The target is an HTH cro/C1-type domain-containing protein.

Target sequence: MPTPQEKADFSERLKFSMSRAPEKMRGATDLALRFNLRYQGEPVSPQTAHKWLTARSIPTVDKLQTLADWFKVDQHWLHYGPSPSGNPQATPKPLARDEHYPASEETLELATKIEALSPHHRYLLEELVEQFYGSMKR

Starting nanobody, numbered sequentially along its chain: QVQLQESGGGLVQPGGSLRLSCAASGSISNIIFVGWYRQAPGKQREPVAISLDSGGTLYAEPVKGRFTISRDNAQNKVYLQMNSLKPEDTAVYYCWLIAEGEDPASWGQGTQVTVSS

The predicted pose of the binder on its target:
Amino acid sequence: MPTPQEKADFSERLKFSMSRAPEKMRGATDLALRFNLRYQGEPVSPQTAHKWLTARSIPTVDKLQTLADWFKVDQHWLHYGPSPSGNPQATPKPLARDEHYPASEETLELATKIEALSPHHRYLLEELVEQFYGSMKR
Amino acid sequence: QVQLQESGGGLVQPGGSLRLSCAASGSISNIIFVGWYRQAPGKQREPVAISLDSGGTLYAEPVKGRFTISRDNAQNKVYLQMNSLKPEDTAVYYCWLIAEGEDPASWGQGTQVTVSS
Repeated sequence: MPTPQEKADFSERLKFSMSRAPEKMRGATDLALRFNLRYQGEPVSPQTAHKWLTARSIPTVDKLQTLADWFKVDQHWLHYGPSPSGNPQATPKPLARDEHYPASEETLELATKIEALSPHHRYLLEELVEQFYGSMKR
Repeated sequence: QVQLQESGGGLVQPGGSLRLSCAASGSISNIIFVGWYRQAPGKQREPVAISLDSGGTLYAEPVKGRFTISRDNAQNKVYLQMNSLKPEDTAVYYCWLIAEGEDPASWGQGTQVTVSS
């Protein structure tokens, strides 16, 4: 049986993956709807998807495979978090806090462009990001 | 318990059309999802189309623009209009639904669709 912490960590990785997806999902019903269009097994109810989002359960391996394929993340990472060795496919010891999440291809491309900016333009961008991010905390 | 019965399958030539029907009976709370799956010989089941009770619909890529799911809530029926049929659409088609508080889904027995020249 997964621990409450394992379920909480899974839920956070799922929500992170959803936030990067091109589909806008506003809740468990949207998640279940789009999952059922990709899943070859028994369709899931919105209540089942809600349990995933609220850390009440972790999906079975075949459902995790569907989620990982859909969100273009590593299935092992989605289930257990990052690998601790130098091999990214290895089974990691999970980090409970400050877990490293994979960046999307779009985010990596943006980062490359930011690194190419002049020092002045980079400073201005960093100030804007800091102000926007700070206002989200309120 | 919900019972589902499909009808409308058959043999059709490529480019033809069929309309599948699925009648739901029994004790039904609120239907949340209705949909169609299909299974070709030797393959795993795959989703075809899903409809929400709120009217939203989604389709698998191979059938977009050719198939239309609809429902008649007054008669507890679900339809799949299949146009521009291709040989790769040959499969047993199953309707399914999820009602509020129902897990797992209820399934029909399936109807054979064969598309051949």

The structures and binding effects below are presumably sensible estimates, but all are computed and none is measured.

## Round 1

Binder F33, in CDR1, packs against target T29, A32, L33 and P46. Binder D103, in CDR3, hydrogen-bonds to target S45 and T48, while Y59 grazes target L37. Is binding tighter or looser after F33V/Y59W/D103E?

Prediction: Much looser, so the starting design remains the reference. No reliable binding pose emerges. Valine may be too small to cover the ring's hydrophobic patch, though any of the swaps could contribute.

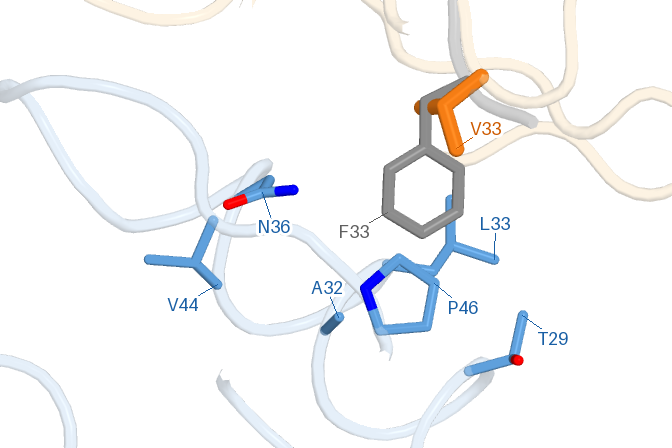
F33V laid onto the reference pose near target T29, A32, L33 and P46, with the old side chain gray, the new one orange and target residues blue. In every panel, a dashed line is a polar contact in that particular model; only those that persist from model to model count as bonds in the text.

## Round 2

Binder I50, in CDR2, rests on target L33, N36 and L37, and binder I98, in CDR3, on target P43, V44 and S45. What happens to binding when F33 changes along with them, in F33L/I50W/I98S?

Prediction: It probably deteriorates sharply, and the model cannot place the binder with confidence. Tryptophan may crowd the target helix, while leucine and serine offer less packing surface.

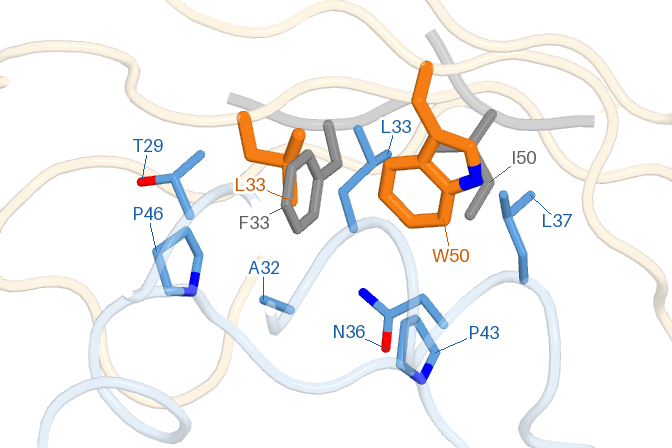
F33L and I50W near target T29, A32, L33, N36, L37 and P46.

## Round 3

Binder I32 touches target P46, binder A105 sits against target P43, and Y59 brushes target L37. Does I32D/Y59L/A105K gain or lose affinity?

Prediction: It loses a great deal. D32 and L59 keep the old contacts, but K105 finds no steady partner and binder L58 leaves target R34. Burying a charge against a proline may be costly, as may losing the packing at 105.

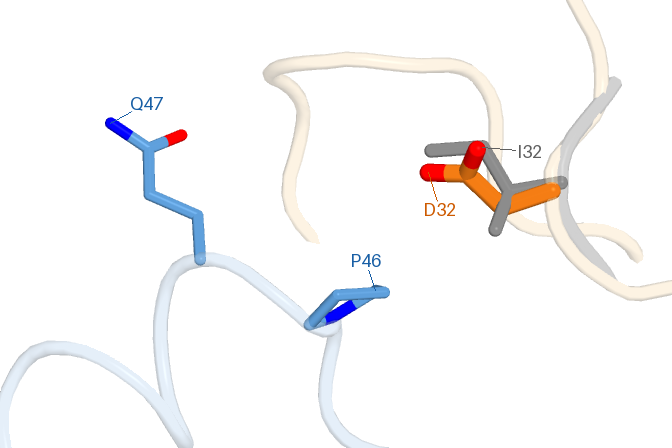
I32D beside target P46 and Q47.

## Round 4

Binder W96 and I98 both lean on target P43, and D103 bonds to target S45 and T48. Does W96M/I98T/D103Y tighten or loosen binding?

Prediction: It loosens it. M96 still packs on P43, but T98 hardly reaches it and Y103 has no lasting contact. Binder F33 also loses target T29, and binder Y37 loses target Q40 and its bond to the target Y39 backbone. A weaker CDR3 grip may unsettle the wider interface.

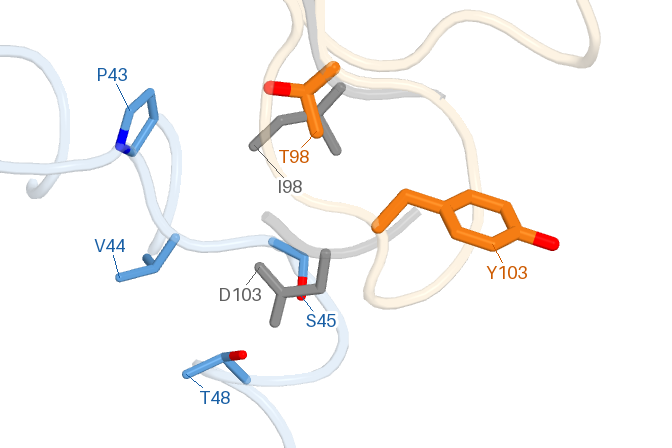
I98T and D103Y near target P43, V44, S45 and T48.

## Round 5

Binder P104 only skims target E42, while I32 and A105 meet target P46 and P43, respectively. How does binding respond to I32V/P104R/A105P?

Prediction: It probably improves, and this variant becomes the reference. R104 forms a salt bridge with target E42, P105 packs on E42 and P43, and V32 keeps P46. The charge pair and added packing plausibly outweigh two losses: binder I98's contact with target V44 and binder W107's hydrogen bond to E42.

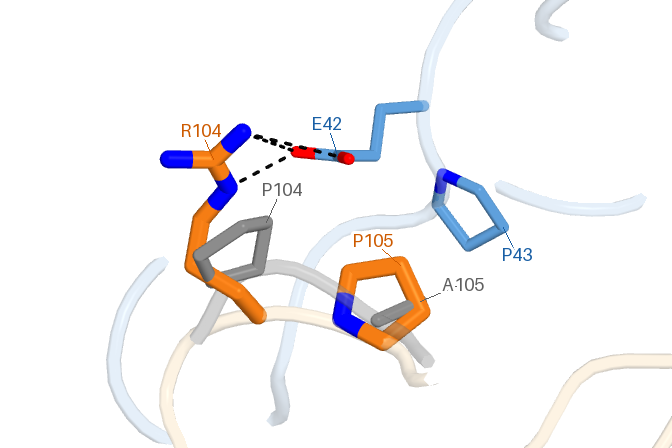
P104R and A105P beside target E42 and P43.

## Round 6

Binder L52 packs on target L33, D103 bonds to target S45, and P105 covers target E42 and P43. Would you expect L52Q/D103R/P105R to gain or lose affinity against the reference?

Prediction: It loses heavily, with no dependable pose. Three consecutive arginines may repel one another, and removing the proline may loosen the loop that presents R104.

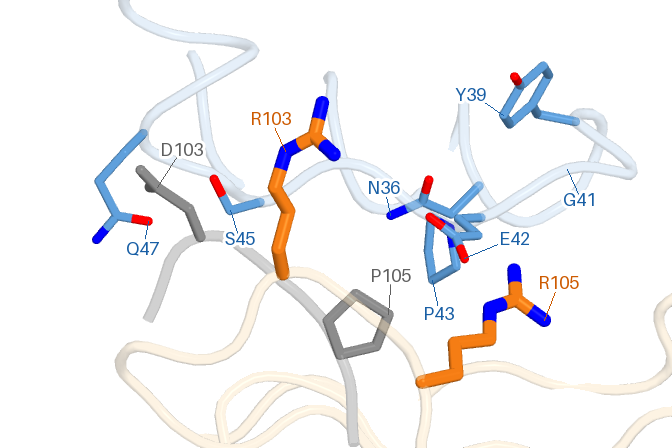
D103R and P105R near target E42, P43, S45 and Q47.

## Round 7

Binder I50 and L58 share target L33 and L37, with L58 also reaching target R34. Binder E102 grazes target S45 and Q47. Tighter or looser after I50Y/L58M/E102D?

Prediction: Far looser, and the complex is no longer modelled with confidence. The two target leucines may favor branched aliphatic partners over a bulky ring or flexible methionine, although no swap is tested alone.

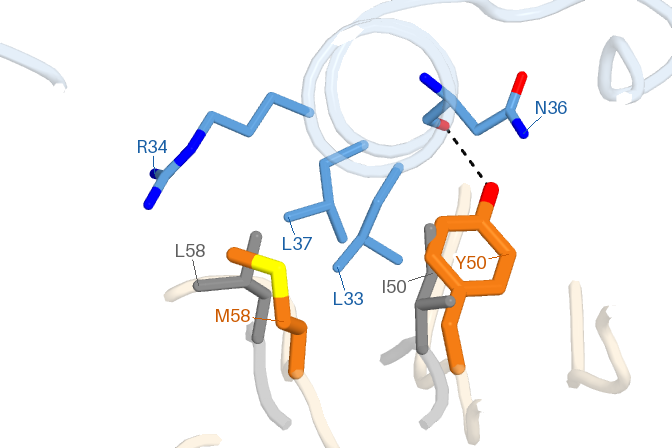
I50Y and L58M against target L33, R34, N36 and L37.

## Round 8

Binder V32 and F33 both contact target P46, with F33 extending to target T29, A32 and L33. Binder I98 lies on target P43 and S45. What does V32L/F33E/I98W do to binding?

Prediction: Binding probably falls steeply, and no convincing pose is found. Glutamate would put a charge on a largely nonpolar patch, and tryptophan may be too large for position 98.

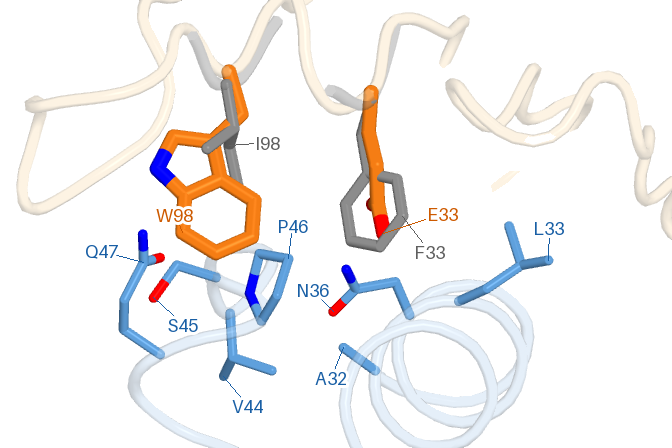
F33E and I98W laid onto the reference pose near target A32, L33, V44, S45 and P46.

## Round 9

Binder F33 and L58 each press on target L33, and I98 on target P43 and S45. Is affinity gained or lost with F33L/L58I/I98T?

Prediction: Much is lost, and the binder's placement becomes uncertain. Each swap is fairly conservative, but together they shrink or reshape three packing residues, which suggests that fit matters as well as hydrophobicity.

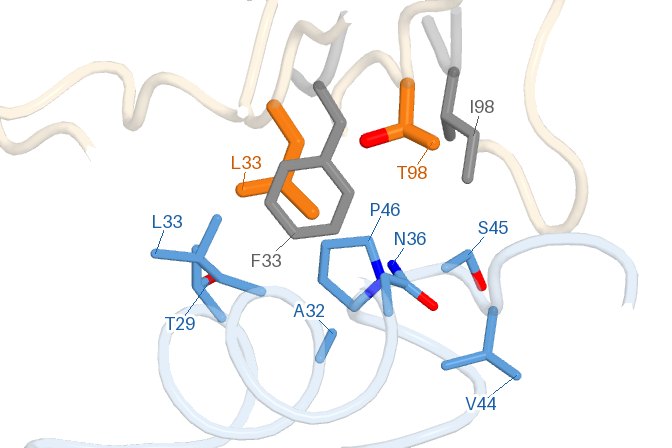
F33L and I98T near target T29, A32, L33, V44, S45 and P46.

## Round 10

Binder W96 and I98 pack on target P43, and R104 pairs with target E42. Is the hold tighter or looser with W96L/I98V/R104Y?

Prediction: Much looser, without a trustworthy pose. Tyrosine cannot make the salt bridge, and two smaller side chains probably leave P43 less well covered.

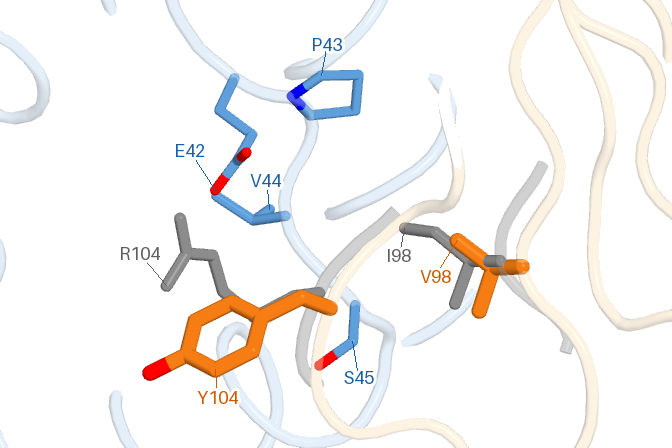
I98V and R104Y laid onto the reference pose near target E42, P43, V44 and S45.

## Round 11

Binder I28 and I31, in CDR1, and E100, in CDR3, have no steady contact with the target. What happens to binding with I28L/I31V/E100R?

Prediction: It probably improves, and the variant is the new reference. L28 and V31 stay clear of the target, and R100 only brushes target Q47. The contacts do not explain the gain; loop shape or overall charge might.

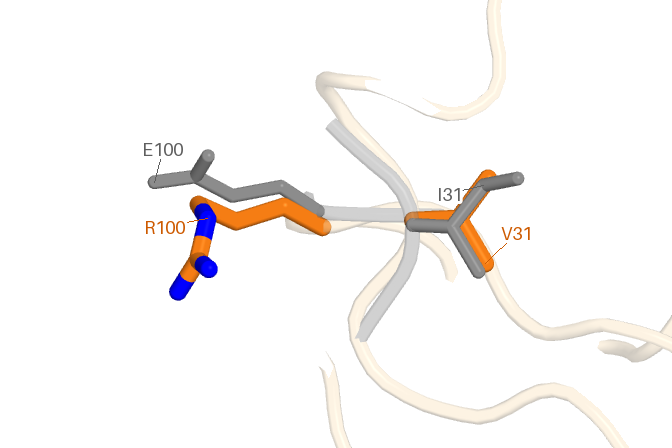
E100R and I31V, with no target residue near enough to draw.

## Round 12

Binder L58 meets target L33, R34 and L37, I98 meets target P43, V44 and S45, and R104 both packs and pairs with target E42. Does L58I/I98S/R104W raise or lower affinity?

Prediction: It lowers it greatly, leaving no credible pose. The salt bridge is necessarily gone, serine offers little to pack with, and isoleucine's earlier branch point may fit the helix poorly.

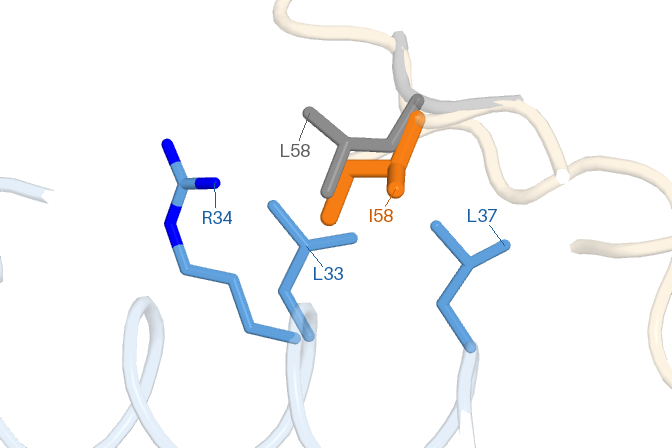
L58I laid onto the reference pose beside target L33, R34 and L37.

## Round 13

In CDR2, binder L52 touches target L33, while G56 has no steady partner. Binder E102 skims target S45 and Q47. Tighter or looser after L52D/G56I/E102D?

Prediction: Tighter, and all three swaps enter the reference. I56 adds packing on target L33, and D52 keeps that contact despite lying near the like-charged target D30. D102 remains peripheral. Binder P47 gains target Y39, while I50 loses target N36. The new hydrophobic contact is the likeliest benefit, though it is not isolated.

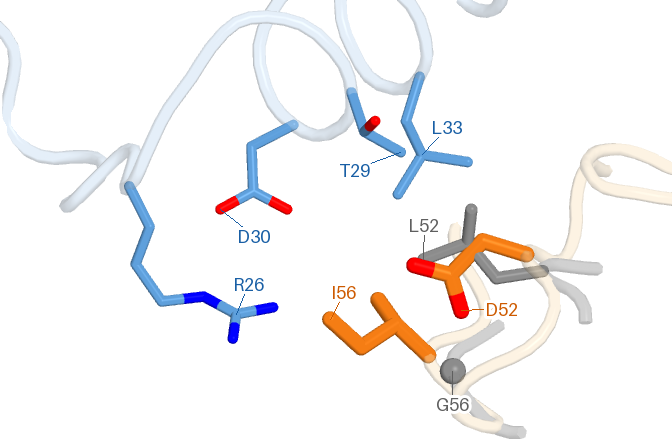
L52D and G56I near target R26, T29, D30 and L33.

## Round 14

Binder I56 sits on target L33, I98 on target P43 and S45, and D102 lightly touches target S45 and Q47. How does binding fare with I56Y/I98V/D102P?

Prediction: It probably deteriorates. Yet Y56 keeps L33 and adds a hydrogen bond to target R34, V98 retains both partners, and binder W107 gains target E42. Binder D52 moves away from target D30 and L33, and P102 grazes only Q47. These contacts give no clear reason; proline may distort CDR3, or valine may pack less snugly.

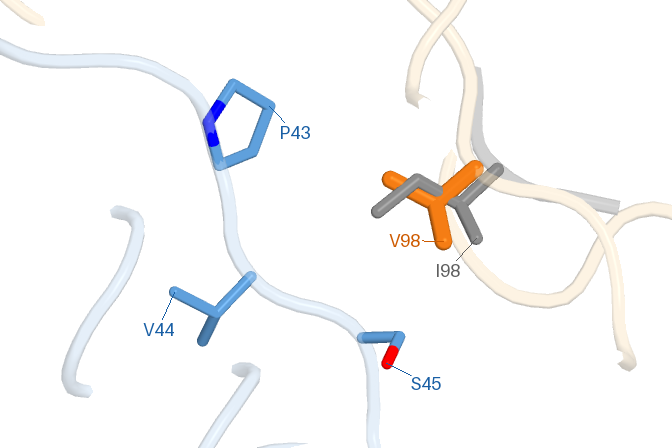
I98V beside target P43, V44 and S45.

## Round 15

Binder D52 lies on target L33 near target D30, while I98 and P105 both pack on target P43. Does the D52F/I98Q/P105I variant gain or lose affinity?

Prediction: It loses substantially, and no pose is well supported. Any relief of repulsion from D30 may be outweighed by the ring's bulk, a polar residue at 98 or the loss of proline's rigidity.

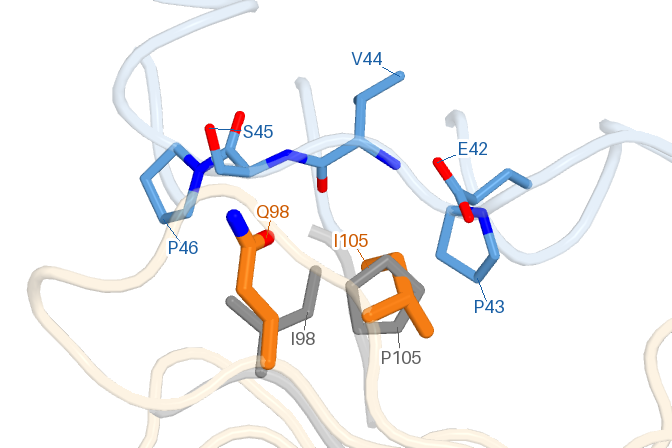
I98Q and P105I laid onto the reference pose near target E42, P43, V44 and S45.

## Round 16

Binder I50 packs on target L33 and L37, while Y59 and G101 just reach target L37 and Q47, respectively. Will I50K/Y59F/G101A bind more tightly or more loosely?

Prediction: Far more loosely. K50 bonds to the L33 backbone and packs on target L33, N36 and L37, and binder Y37 gains a bond to the N36 backbone. F59 still grazes L37, but A101 has no steady contact and binder Q44 loses target Q40. The new bonds may not repay the cost of burying lysine's charge among leucines.

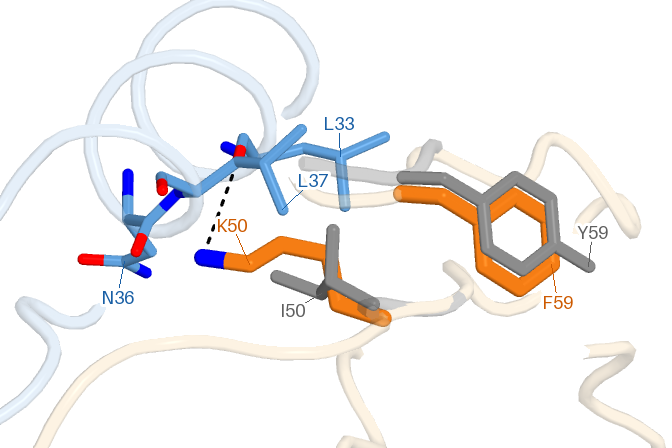
I50K and Y59F near target L33, N36 and L37.

## Round 17

Binder S29 makes no steady contact, D52 touches target L33 close to target D30, and G101 brushes target Q47. What becomes of binding with S29D/D52S/G101D?

Prediction: It probably stays level, so the reference is kept. S52 holds L33 without the like-charge pairing, neither new aspartate engages the target, and binder R100 gains a backbone hydrogen bond with Q47. Position 52 seems not to need aspartate.

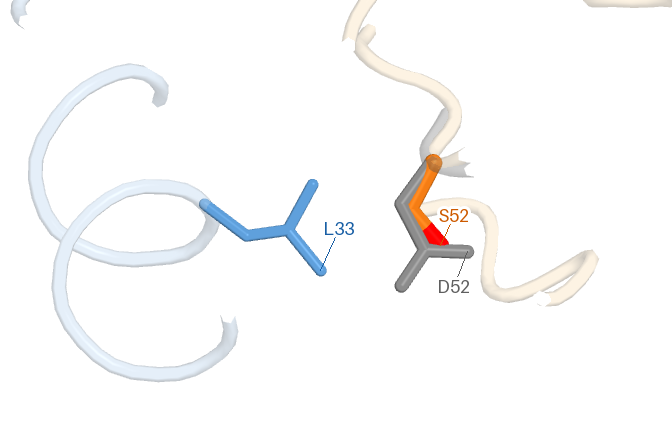
D52S beside target L33.

## Round 18

Binder V32 packs on target P46, F33 spans target T29, A32, L33 and P46, and D102 grazes target S45 and Q47. Is affinity won or lost with V32A/F33M/D102S?

Prediction: It is lost. Binder A32 scarcely reaches P46, M33 misses T29, and S102 remains marginal. Binder I50 regains target N36, but P105 loses target P43. Thinner CDR1 packing is a plausible cause.

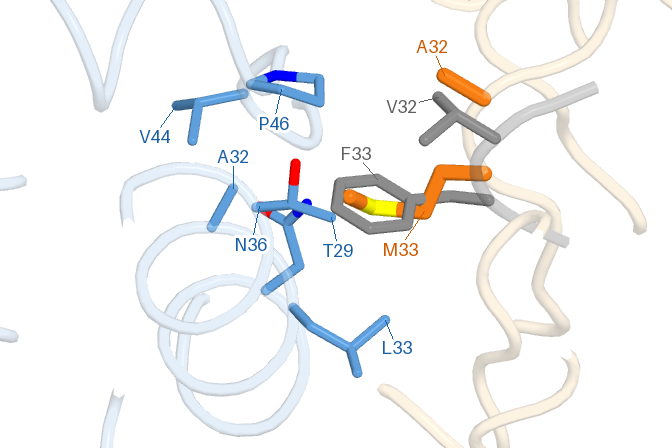
V32A and F33M near target T29, A32, L33 and P46.

## The resulting design

The best design is the round 13 variant, which carries the swaps of rounds 5, 11 and 13. It is predicted to bind far better than the start, with a confidently modelled interface.

Final sequence: QVQLQESGGGLVQPGGSLRLSCAASGSLSNVVFVGWYRQAPGKQREPVAISDDSGITLYAEPVKGRFTISRDNAQNKVYLQMNSLKPEDTAVYYCWLIARGDDRPSWGQGTQVTVSS

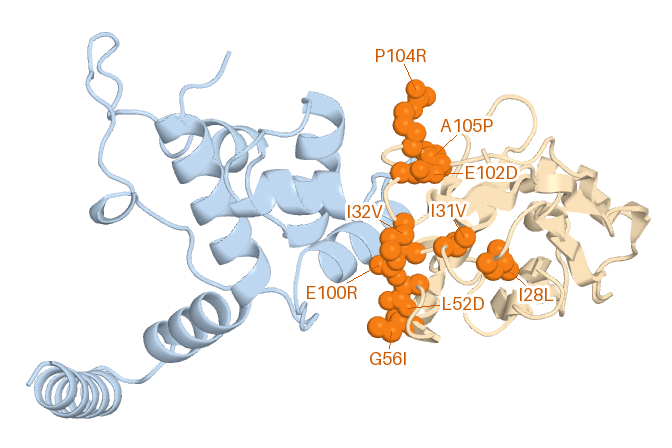
The final complex, with the target pale blue, the binder pale orange and the side chains that differ from the start as orange spheres.

## What the target wants

The predictions favor hydrophobic cover for the target helix around L33 and L37, supplied by binder F33, I50, I56 and L58, with V32 and F33 on target P46. On the adjoining target loop, they favor binder W96, I98, P105 and W107 around P43, and a positive charge at 104 for target E42. The binder framework also contributes: Y37 bonds to the backbone of target Y39 and G41, Q44 meets target Q40, and P47 packs on target L37, R38 and Y39.

Every variant replacing F33, I50, L58, I98 or R104 is predicted to bind less well, although the swaps always come in groups, so individual blame is an inference. The predictions argue against charges at 32, 33 and 50, large rings at 50 and 98, and smaller or polar side chains at 98. Position 52 appears more tolerant, and extra hydrogen bonds alone do not ensure tighter predicted binding.